Mutating an antibody Fv against a LytTR-type domain

The target is an HTH LytTR-type domain-containing protein from Hymenobacter, possibly a single domain of it.

Target sequence: MRLAEVWLFEISGSYTQIYFDQHRPLIPRTLQHLEQRLDGRVFFRANRQQIINLNWVESIEPWFSNTLKIRLRGGPEVEVSRQQSGRFRELLSL

Its site comprises a strand (E58 to P62), helical residues (L54, N55 and F88 to L92) and loop residues including R41, V42, V57, S93 and the terminal L94. All structures and binding outcomes here are computed predictions, not assay results.

Starting Fv: VH: EVQLVESGGGLVQPGGSLRLSCAASGFTSSSIAIHWVRQAPGKGLEWVAYINTKSGRTSYADSVKGRFTISADTSKNTAYLQMNSLRAEDTAVYYCARFNLVTLPHSAYWGQGTLVTVSS VL: DIQMTQSPSSLSASVGDRVTITCRASQSISSLLAWYQQKPGKAPKLLIYSASRLQSGVPSRFSGSRSGTDFTLTISSLQPEDFATYYCQQLQLPLMQLTFGQGTKVEIK

This is the structural model for those sequences.
Amino acid sequence: MRLAEVWLFEISGSYTQIYFDQHRPLIPRTLQHLEQRLDGRVFFRANRQQIINLNWVESIEPWFSNTLKIRLRGGPEVEVSRQQSGRFRELLSL
Amino acid sequence: EVQLVESGGGLVQPGGSLRLSCAASGFTSSSIAIHWVRQAPGKGLEWVAYINTKSGRTSYADSVKGRFTISADTSKNTAYLQMNSLRAEDTAVYYCARFNLVTLPHSAYWGQGTLVTVSS
Amino acid sequence: DIQMTQSPSSLSASVGDRVTITCRASQSISSLLAWYQQKPGKAPKLLIYSASRLQSGVPSRFSGSRSGTDFTLTISSLQPEDFATYYCQQLQLPLMQLTFGQGTKVEIK
């Protein structure tokens, strides 16, 4: 599994679920741990529950309460929290 | 009023150097995030480089990598494009641009352009 | 490397005509695509962002749409001020690289 093929990390109980292709494996790592290890130029902490791969962004739109809604090419929609939306806007100049 | 103003264009010999400036005014943020886009006479738009002082990111088109360096001085609200080892094909009008296409207010700001001519 | 192939390269049209311009991406890309109008001696002007969203102050005769890797700019009833060159612009995350189509010149018939 190459990191470039991973489009989403999501909390699943005490585990983190990895999304790539049709596979959904679980790993015993926190999002905080992953965030510190992953390339922050490619992977972005969208909210408390999810880290996204920016290469897999399909669309970005403003959403309620100064948040952003991101659709990934793998299908899911991810809301960038209010806390993270300011950082997202500044880092990506969008 | 938001403005981007390019300067520093001119006539230069092949192999020479120029530094372009992009002065920004009217923006509320002290960070600088801009693109350089060029247009050769009678031709289309070609992206050249990007800088974001908040993230520390720079990016370059393959055609200019190793020859051009983008930088910024946030105290002067100015971005720079240092162009070295200039070639005839670098002849173009150079625009600086800033985009805000995701959050409101949506905007695309372009300067007026500065002409660079590389000729013997 | 993503290439944006814009068609046609030029077209001749009359005032009132419906004009359609297409940008095709060489591979699947995001909807972070913009359309610009450029008149001689001027910087480009934003018309459409995020593939289909109309920029403030742009007349409603301009619209954008997407089908797969094809992005379309439509002018529903061409006006005299619309004779210009049009460019699509794709943005690649995370590197913030831009790719422009080669342009479409819309000329008076």
């Amino acid at each position: 599994m190459r990191l470039a093929e991973v489009w989403l990390f999501e909390i699943s109980g005490s585990y983190t679920q990895i999304y790539f292709d049709q596979h959904r494996p679980l790993i015993p790592r926190t999002l905080q741990h992953l965030e510190q290890r992953l390339d922050g130029r490619v992977f972005f902490r969208a909210n408390r529950q999810q880290i996204i791969n920016l290469n897999w962004v399909e669309s970005i739109e403003p959403w309620f309460s100064n948040t952003l809604k991101i659709r990934l090419r793998g299908g899911p929609e991810v809301e960038v929290s209010r806390q993270q939306s300011g950082r997202f806007r500044e880092l990506l100049s969008l | 009023e938001v403005q981007l103003v390019e300067s520093g264009g001119g006539l230069v010999q092949p192999g020479g150097s120029l530094r372009l400036s992009c002065a920004a005014s009217g923006f509320t943020s002290s960070s600088i995030a801009i693109h350089w886009v060029r247009q050769a006479p009678g031709k289309g738009l070609e992206w050249v480089a990007y800088i974001n002082t908040k993230s520390g990111r720079t990016s370059y088109a393959d055609s200019v990598k190793g020859r051009f360096t983008i930088s910024a001085d946030t105290s002067k609200n100015t971005a720079y494009l240092q162009m070295n080892s200039l070639r005839a094909e670098d002849t173009a009008v150079y625009y600086c641009a800033r985009f805000n296409l995701v959050t409101l207010p949506h905007s695309a700001y372009w300067g007026q352009g500065t002409l660079v001519t590389v000729s013997s | 490397d993503i290439q944006m192939t814009q068609s046609p390269s030029s077209l001749s049209a009359s005032v009132g005509d419906r004009v359609t311009i297409t940008c095709r991406a060489s591979q699947s890309i995001s909807s972070l695509l913009a359309w610009y109008q450029q008149k001689p001696g001027k910087a480009p002007k934003l018309l459409i962002y995020s593939a289909s969203r109309l920029q403030s102050g742009v007349p409603s005769r301009f619209s954008g749409s997407r089908s797969g890797t094809d992005f379309t700019l439509t002018i529903s009833s061409l006006q005299p001020e619309d004779f210009a060159t049009y460019y699509c612009q794709q943005l690649q995350l995370p590197l913030m690289q831009l790719t422009f189509g080669q342009g479409t010149k819309v000329e008076i018939k």

Numbering is sequential along each chain. Binder residues are marked VH or VL, and unmarked residues are the target's. Each mutant is compared with the parent, the best design so far.

1. As long as VH T103D/VL L93D is included, the binder is predicted to underperform the parent badly. In the parent, VH T103 in CDR-H3 packs against L68 and R89, and VL L93 in CDR-L3 against V57 and L92. The mutant cannot be placed reliably, but burying carboxylates against nonpolar side chains is probably costly.

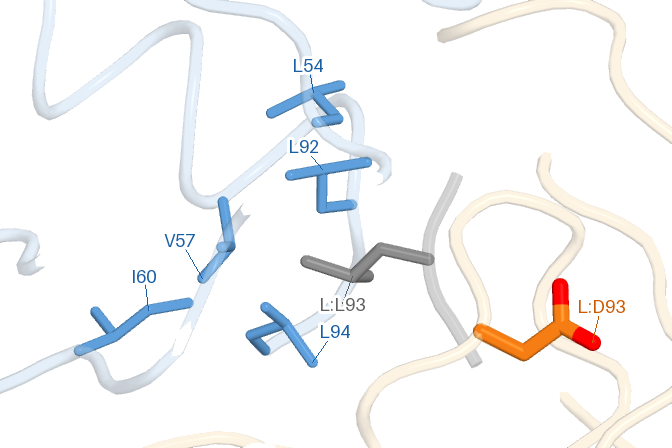
VL L93D laid onto the parent's pose near L54, V57 and L92, with the old side chain gray, the new orange and target residues blue. Throughout, dashed lines are the polar contacts of just the one model drawn; the text follows the consensus of the predictions, so the two can differ.

2. VH S55W/VL L93Y pushes predicted binding downward. VH residue 55 in CDR-H2 moves from L91 to R41, L54 and L92, while the VL tyrosine spreads from V57 to I60. The pose shifts, VH K54 leaves E90 and VH R57 leaves R41, suggesting that the rings fit only by displacing other contacts.

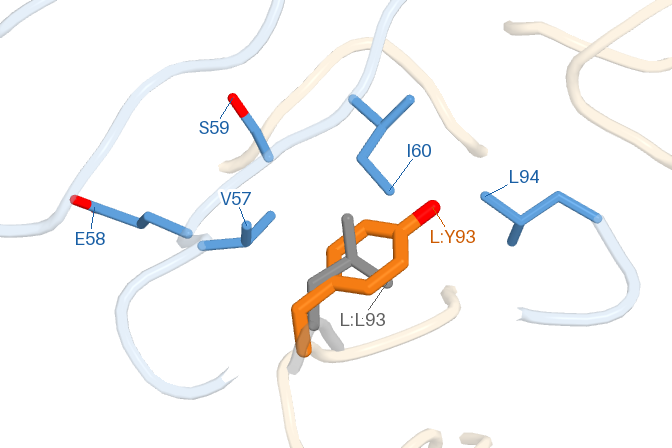
VL L93Y near V57 to I60, with the old binder laid onto the new pose.

3. Relative to the parent, VL I29V/P94V makes the modelled interaction stronger. VL residue 29 in CDR-L1 only grazes E58, before and after. VL V94 in CDR-L3 keeps proline's packing against L54 and N55, though not V42. The contacts do not explain the gain. Both mutations are carried forward.

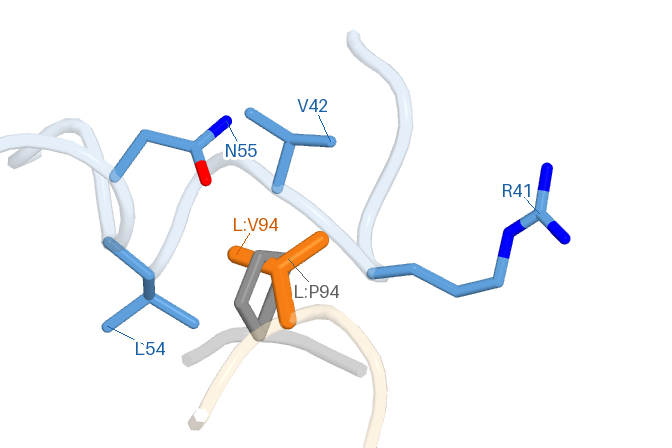
VL P94V beside R41, V42, L54 and N55.

4. VH H106S/VL S50L seems to help binding in the predictions. VH residue 106 in CDR-H3 gives up a faint contact with P62. In CDR-L2, a serine that scarcely reached I60 becomes a leucine lying against P62, plausibly a better partner for that nonpolar ring. VH F99 also gains packing and a backbone hydrogen bond with L94. This mutant becomes the parent.

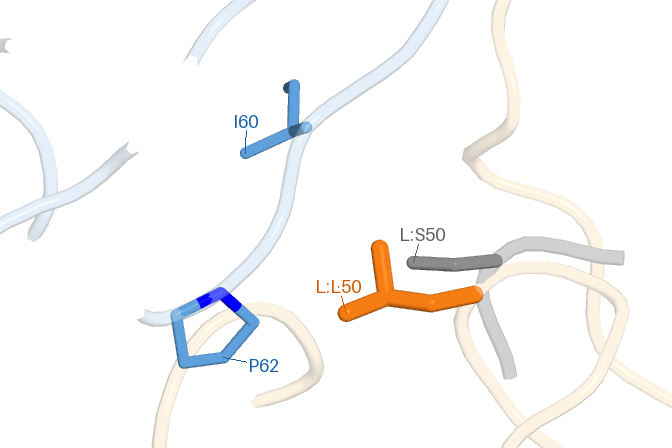
VL S50L beside I60 and P62.

5. With VH F99Y/V102T in place, predicted binding is weaker than the parent's. Both lie in CDR-H3. The tyrosine retains phenylalanine's contacts with L94, while VH residue 102 moves from R89 to L92. Each mutation adds a hydroxyl, which may be poorly accommodated among leucines.

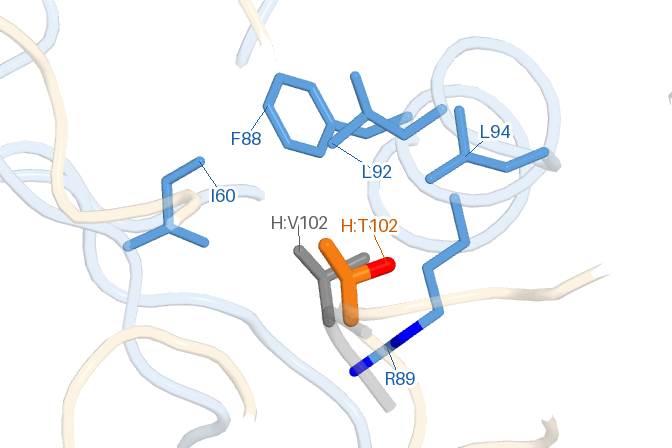
VH V102T among I60, F88, R89, L92 and L94.

6. Benchmarked against the parent, VH R57P/VL V29L ranks far lower for predicted binding. VH R57 packs against R41 despite their like charges, whereas proline makes no lasting contact and may distort CDR-H2. VL residue 29 remains marginal to the interface, so any effect there is probably indirect.

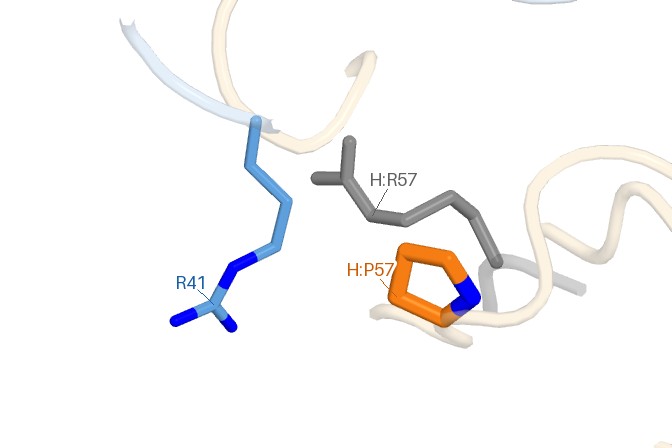
VH R57P near R41.

7. Carrying VH F99Y/VL M96I, the binder is expected to underperform the parent. The tyrosine still rests on L94 but lacks the backbone hydrogen bond. In CDR-L3, VL M96 reached L92 and L94, contacts that the shorter, branched isoleucine loses, perhaps for lack of reach.

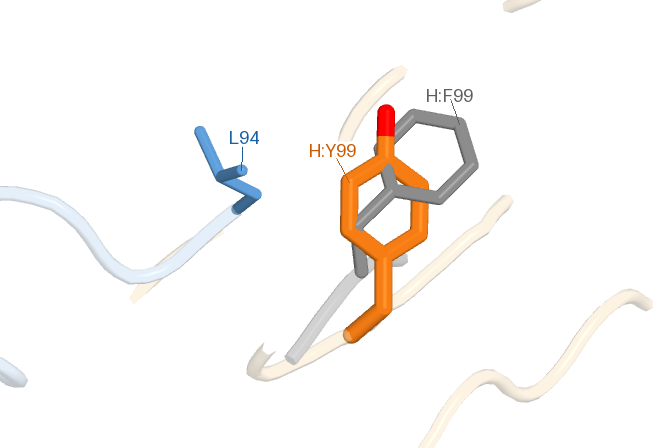
VH F99Y beside L94.

8. VL L50H/V94P moves computed binding downward. The restored proline touches V42, L54 and N55, just as valine does in the current parent. Histidine abandons P62 for S59 and a hydrogen bond to the I60 backbone, while VL S31 loses those same contacts. The new polar interaction thus appears merely to replace an existing one.

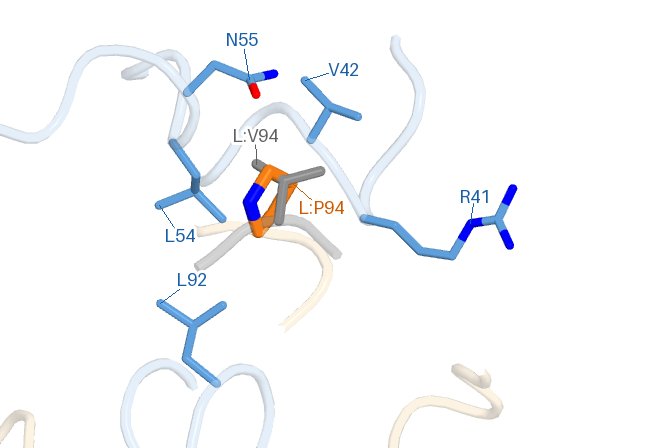
VL V94P near R41, V42, L54, N55 and L92.

9. Relative to the parent, VH L101Y/VL L50S makes the predicted interaction much weaker. VH L101 in CDR-H3 has no persistent contact, and tyrosine only brushes L94. Returning VL residue 50 to serine uncovers P62, and VL S31 loses its bond to I60. This fits a role for leucine at P62, though the tyrosine may share the blame.

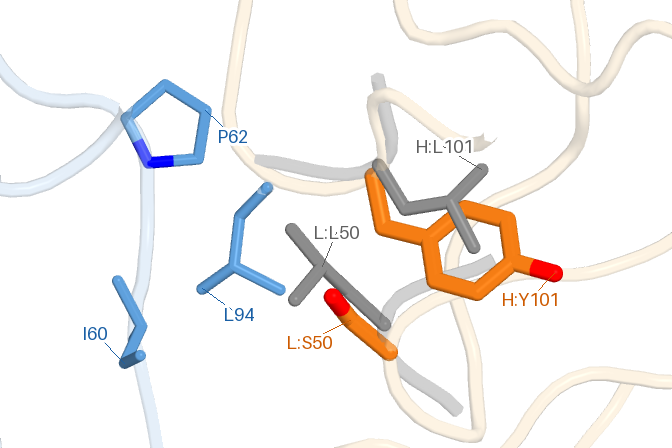
VL L50S and VH L101Y with I60, P62 and L94.

10. VH S55E/VL S30H appears to hurt predicted binding severely. Glutamate presses against L91, which serine only skimmed, and histidine in CDR-L1 adds E58 to the contact with V57. VH F99 stops packing against L94 as its neighbours move in. A charge against leucine may cost more than the added contacts return.

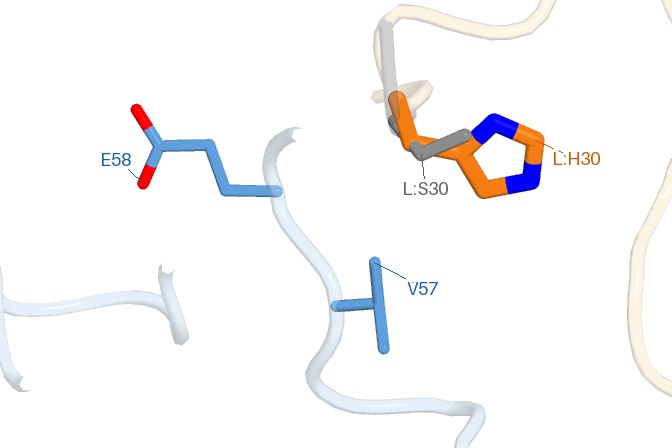
VL S30H beside V57 and E58.

11. With VH F99G/VL L32I in place, modelled binding is far weaker than the parent's, and no dependable pose emerges. Glycine removes the ring that covers L94 and probably loosens CDR-H3. Isoleucine reshapes the CDR-L1 side chain that meets I60, so both hydrophobic contacts may suffer.

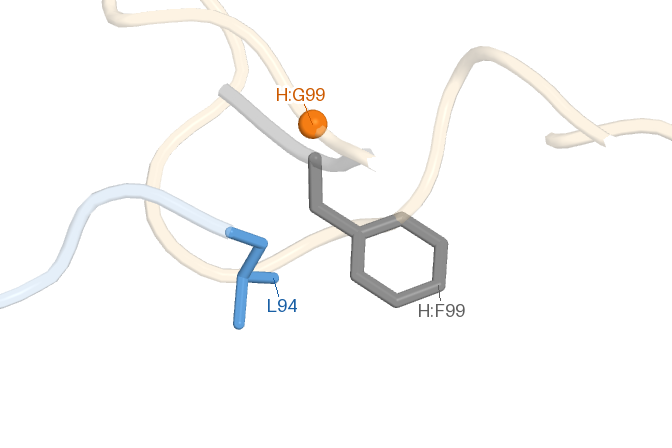
VH F99G near L94.

12. Against the parent, VH S55D/F99Y ranks lower for predicted binding. Aspartate, like serine, hardly reaches L91, and tyrosine preserves the contacts with L94. Nearby, VH N52 loses its hydrogen bond to the E90 backbone, possibly because the new charge disturbs CDR-H2. VH F99Y recurs in weaker mutants, but never alone.

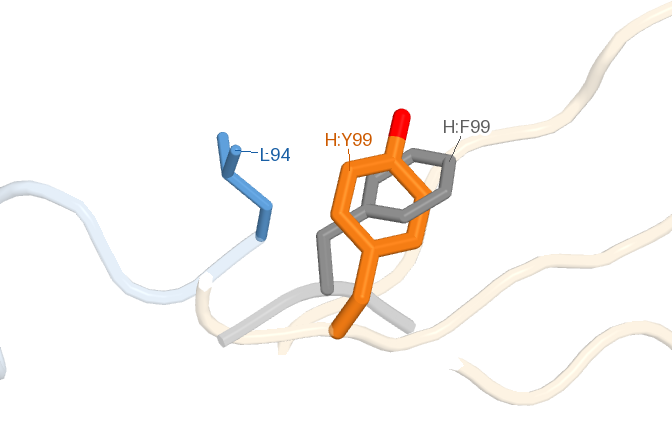
VH F99Y with L94.

13. As long as VL S30D/L32V is included, the binder is expected to fall far short of the parent. Aspartate keeps serine's contact with V57 but brings a negative charge near E58. Valine nearly loses touch with I60, where leucine packed. Repulsion and lost packing are both plausible causes.

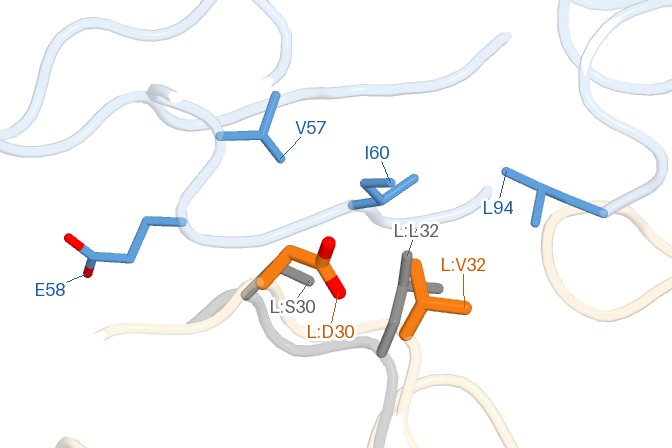
VL S30D and VL L32V with V57, E58, I60 and L94.

14. VH K54I/VL R53Q lowers predicted binding. Isoleucine in CDR-H2 still packs against E90, without lysine's complementary charge. Glutamine in CDR-L2 loses arginine's salt bridge to E61 and most of its contact with P62. Removing positive charges beside glutamates probably accounts for the decline.

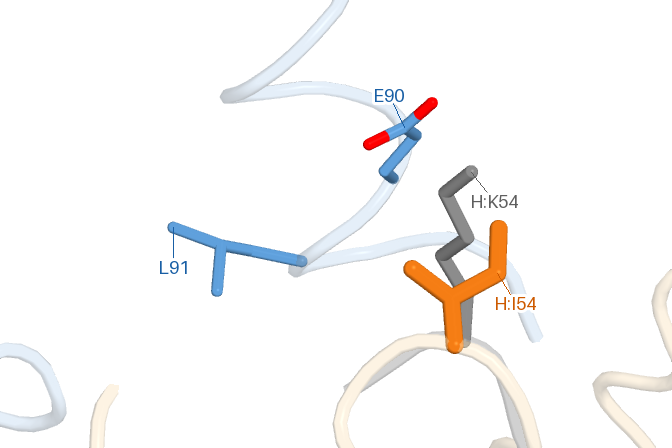
VH K54I beside E90 and L91.

15. Relative to the parent, VH N52T/T103K leaves the computed interaction about the same. Threonine in CDR-H2 hydrogen-bonds to E90, replacing asparagine's bond to its backbone, and lysine packs against R89 as VH T103 did. New contacts with S93 and L91 may offset losses at R41 and L94. The parent is retained.

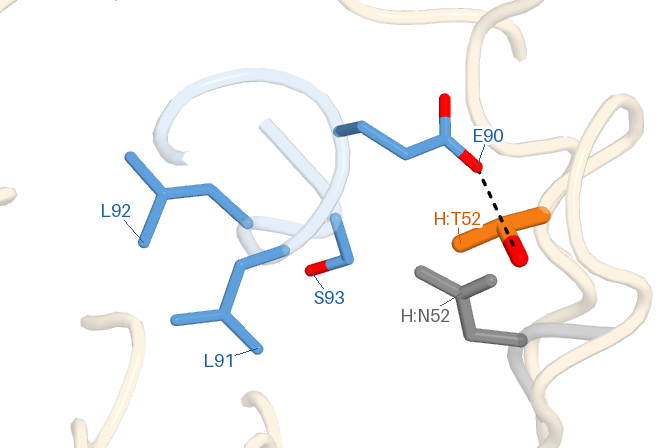
VH N52T beside E90, L91, L92 and S93.

16. VL L32F/L50N seems to hurt binding greatly in the predictions. Phenylalanine extends from I60 to V57 and S59, while VL S31 loses its hold on S59 and I60. Asparagine leaves P62 and scarcely reaches I60. Crowding at the strand and lost nonpolar packing may both contribute.

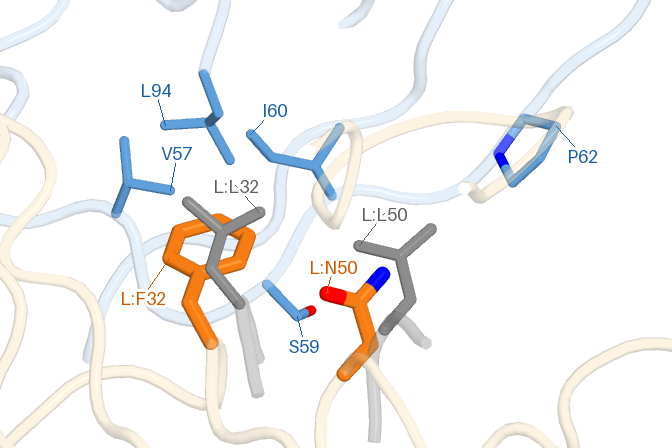
VL L32F and VL L50N with V57, S59, I60, P62 and L94.

The best design overall is mutant 4, which carries VH H106S and VL I29V/S50L/P94V and is predicted to bind far better than the starting Fv.

Final Fv: VH: EVQLVESGGGLVQPGGSLRLSCAASGFTSSSIAIHWVRQAPGKGLEWVAYINTKSGRTSYADSVKGRFTISADTSKNTAYLQMNSLRAEDTAVYYCARFNLVTLPSSAYWGQGTLVTVSS VL: DIQMTQSPSSLSASVGDRVTITCRASQSVSSLLAWYQQKPGKAPKLLIYLASRLQSGVPSRFSGSRSGTDFTLTISSLQPEDFATYYCQQLQLVLMQLTFGQGTKVEIK

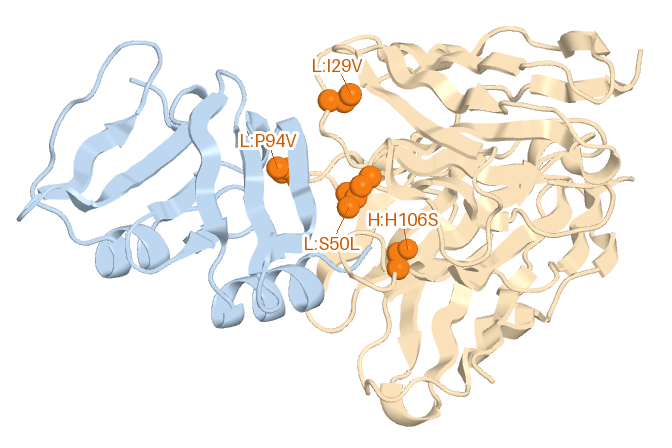
The final complex, with the target pale blue, the binder pale orange and side chains that differ from the start as orange spheres.

Because mutations came in pairs, preferences at single positions are inferences. The predictions favor nonpolar cover for the target's exposed hydrophobic residues: VH F99 and VL L91 on L94, VL M96 on L92 and L94, VL L93 on L54, V57 and L92, and VL V94 on V42 and L54. Along the strand, they favor leucines at VL 32 and VL 50, meeting I60 and P62, with the small VL S31 hydrogen-bonding to the backbone.

Around these contacts, they favor VL R53 opposite E61, VH K54 beside E90, a hydrogen-bonding residue at VH 52 and retention of VH R57 against R41. They weigh against acidic side chains near the nonpolar patches or E58, polar replacements at VL 50, loss of reach at VL 32 or VL 96, and bulky rings that displace existing contacts.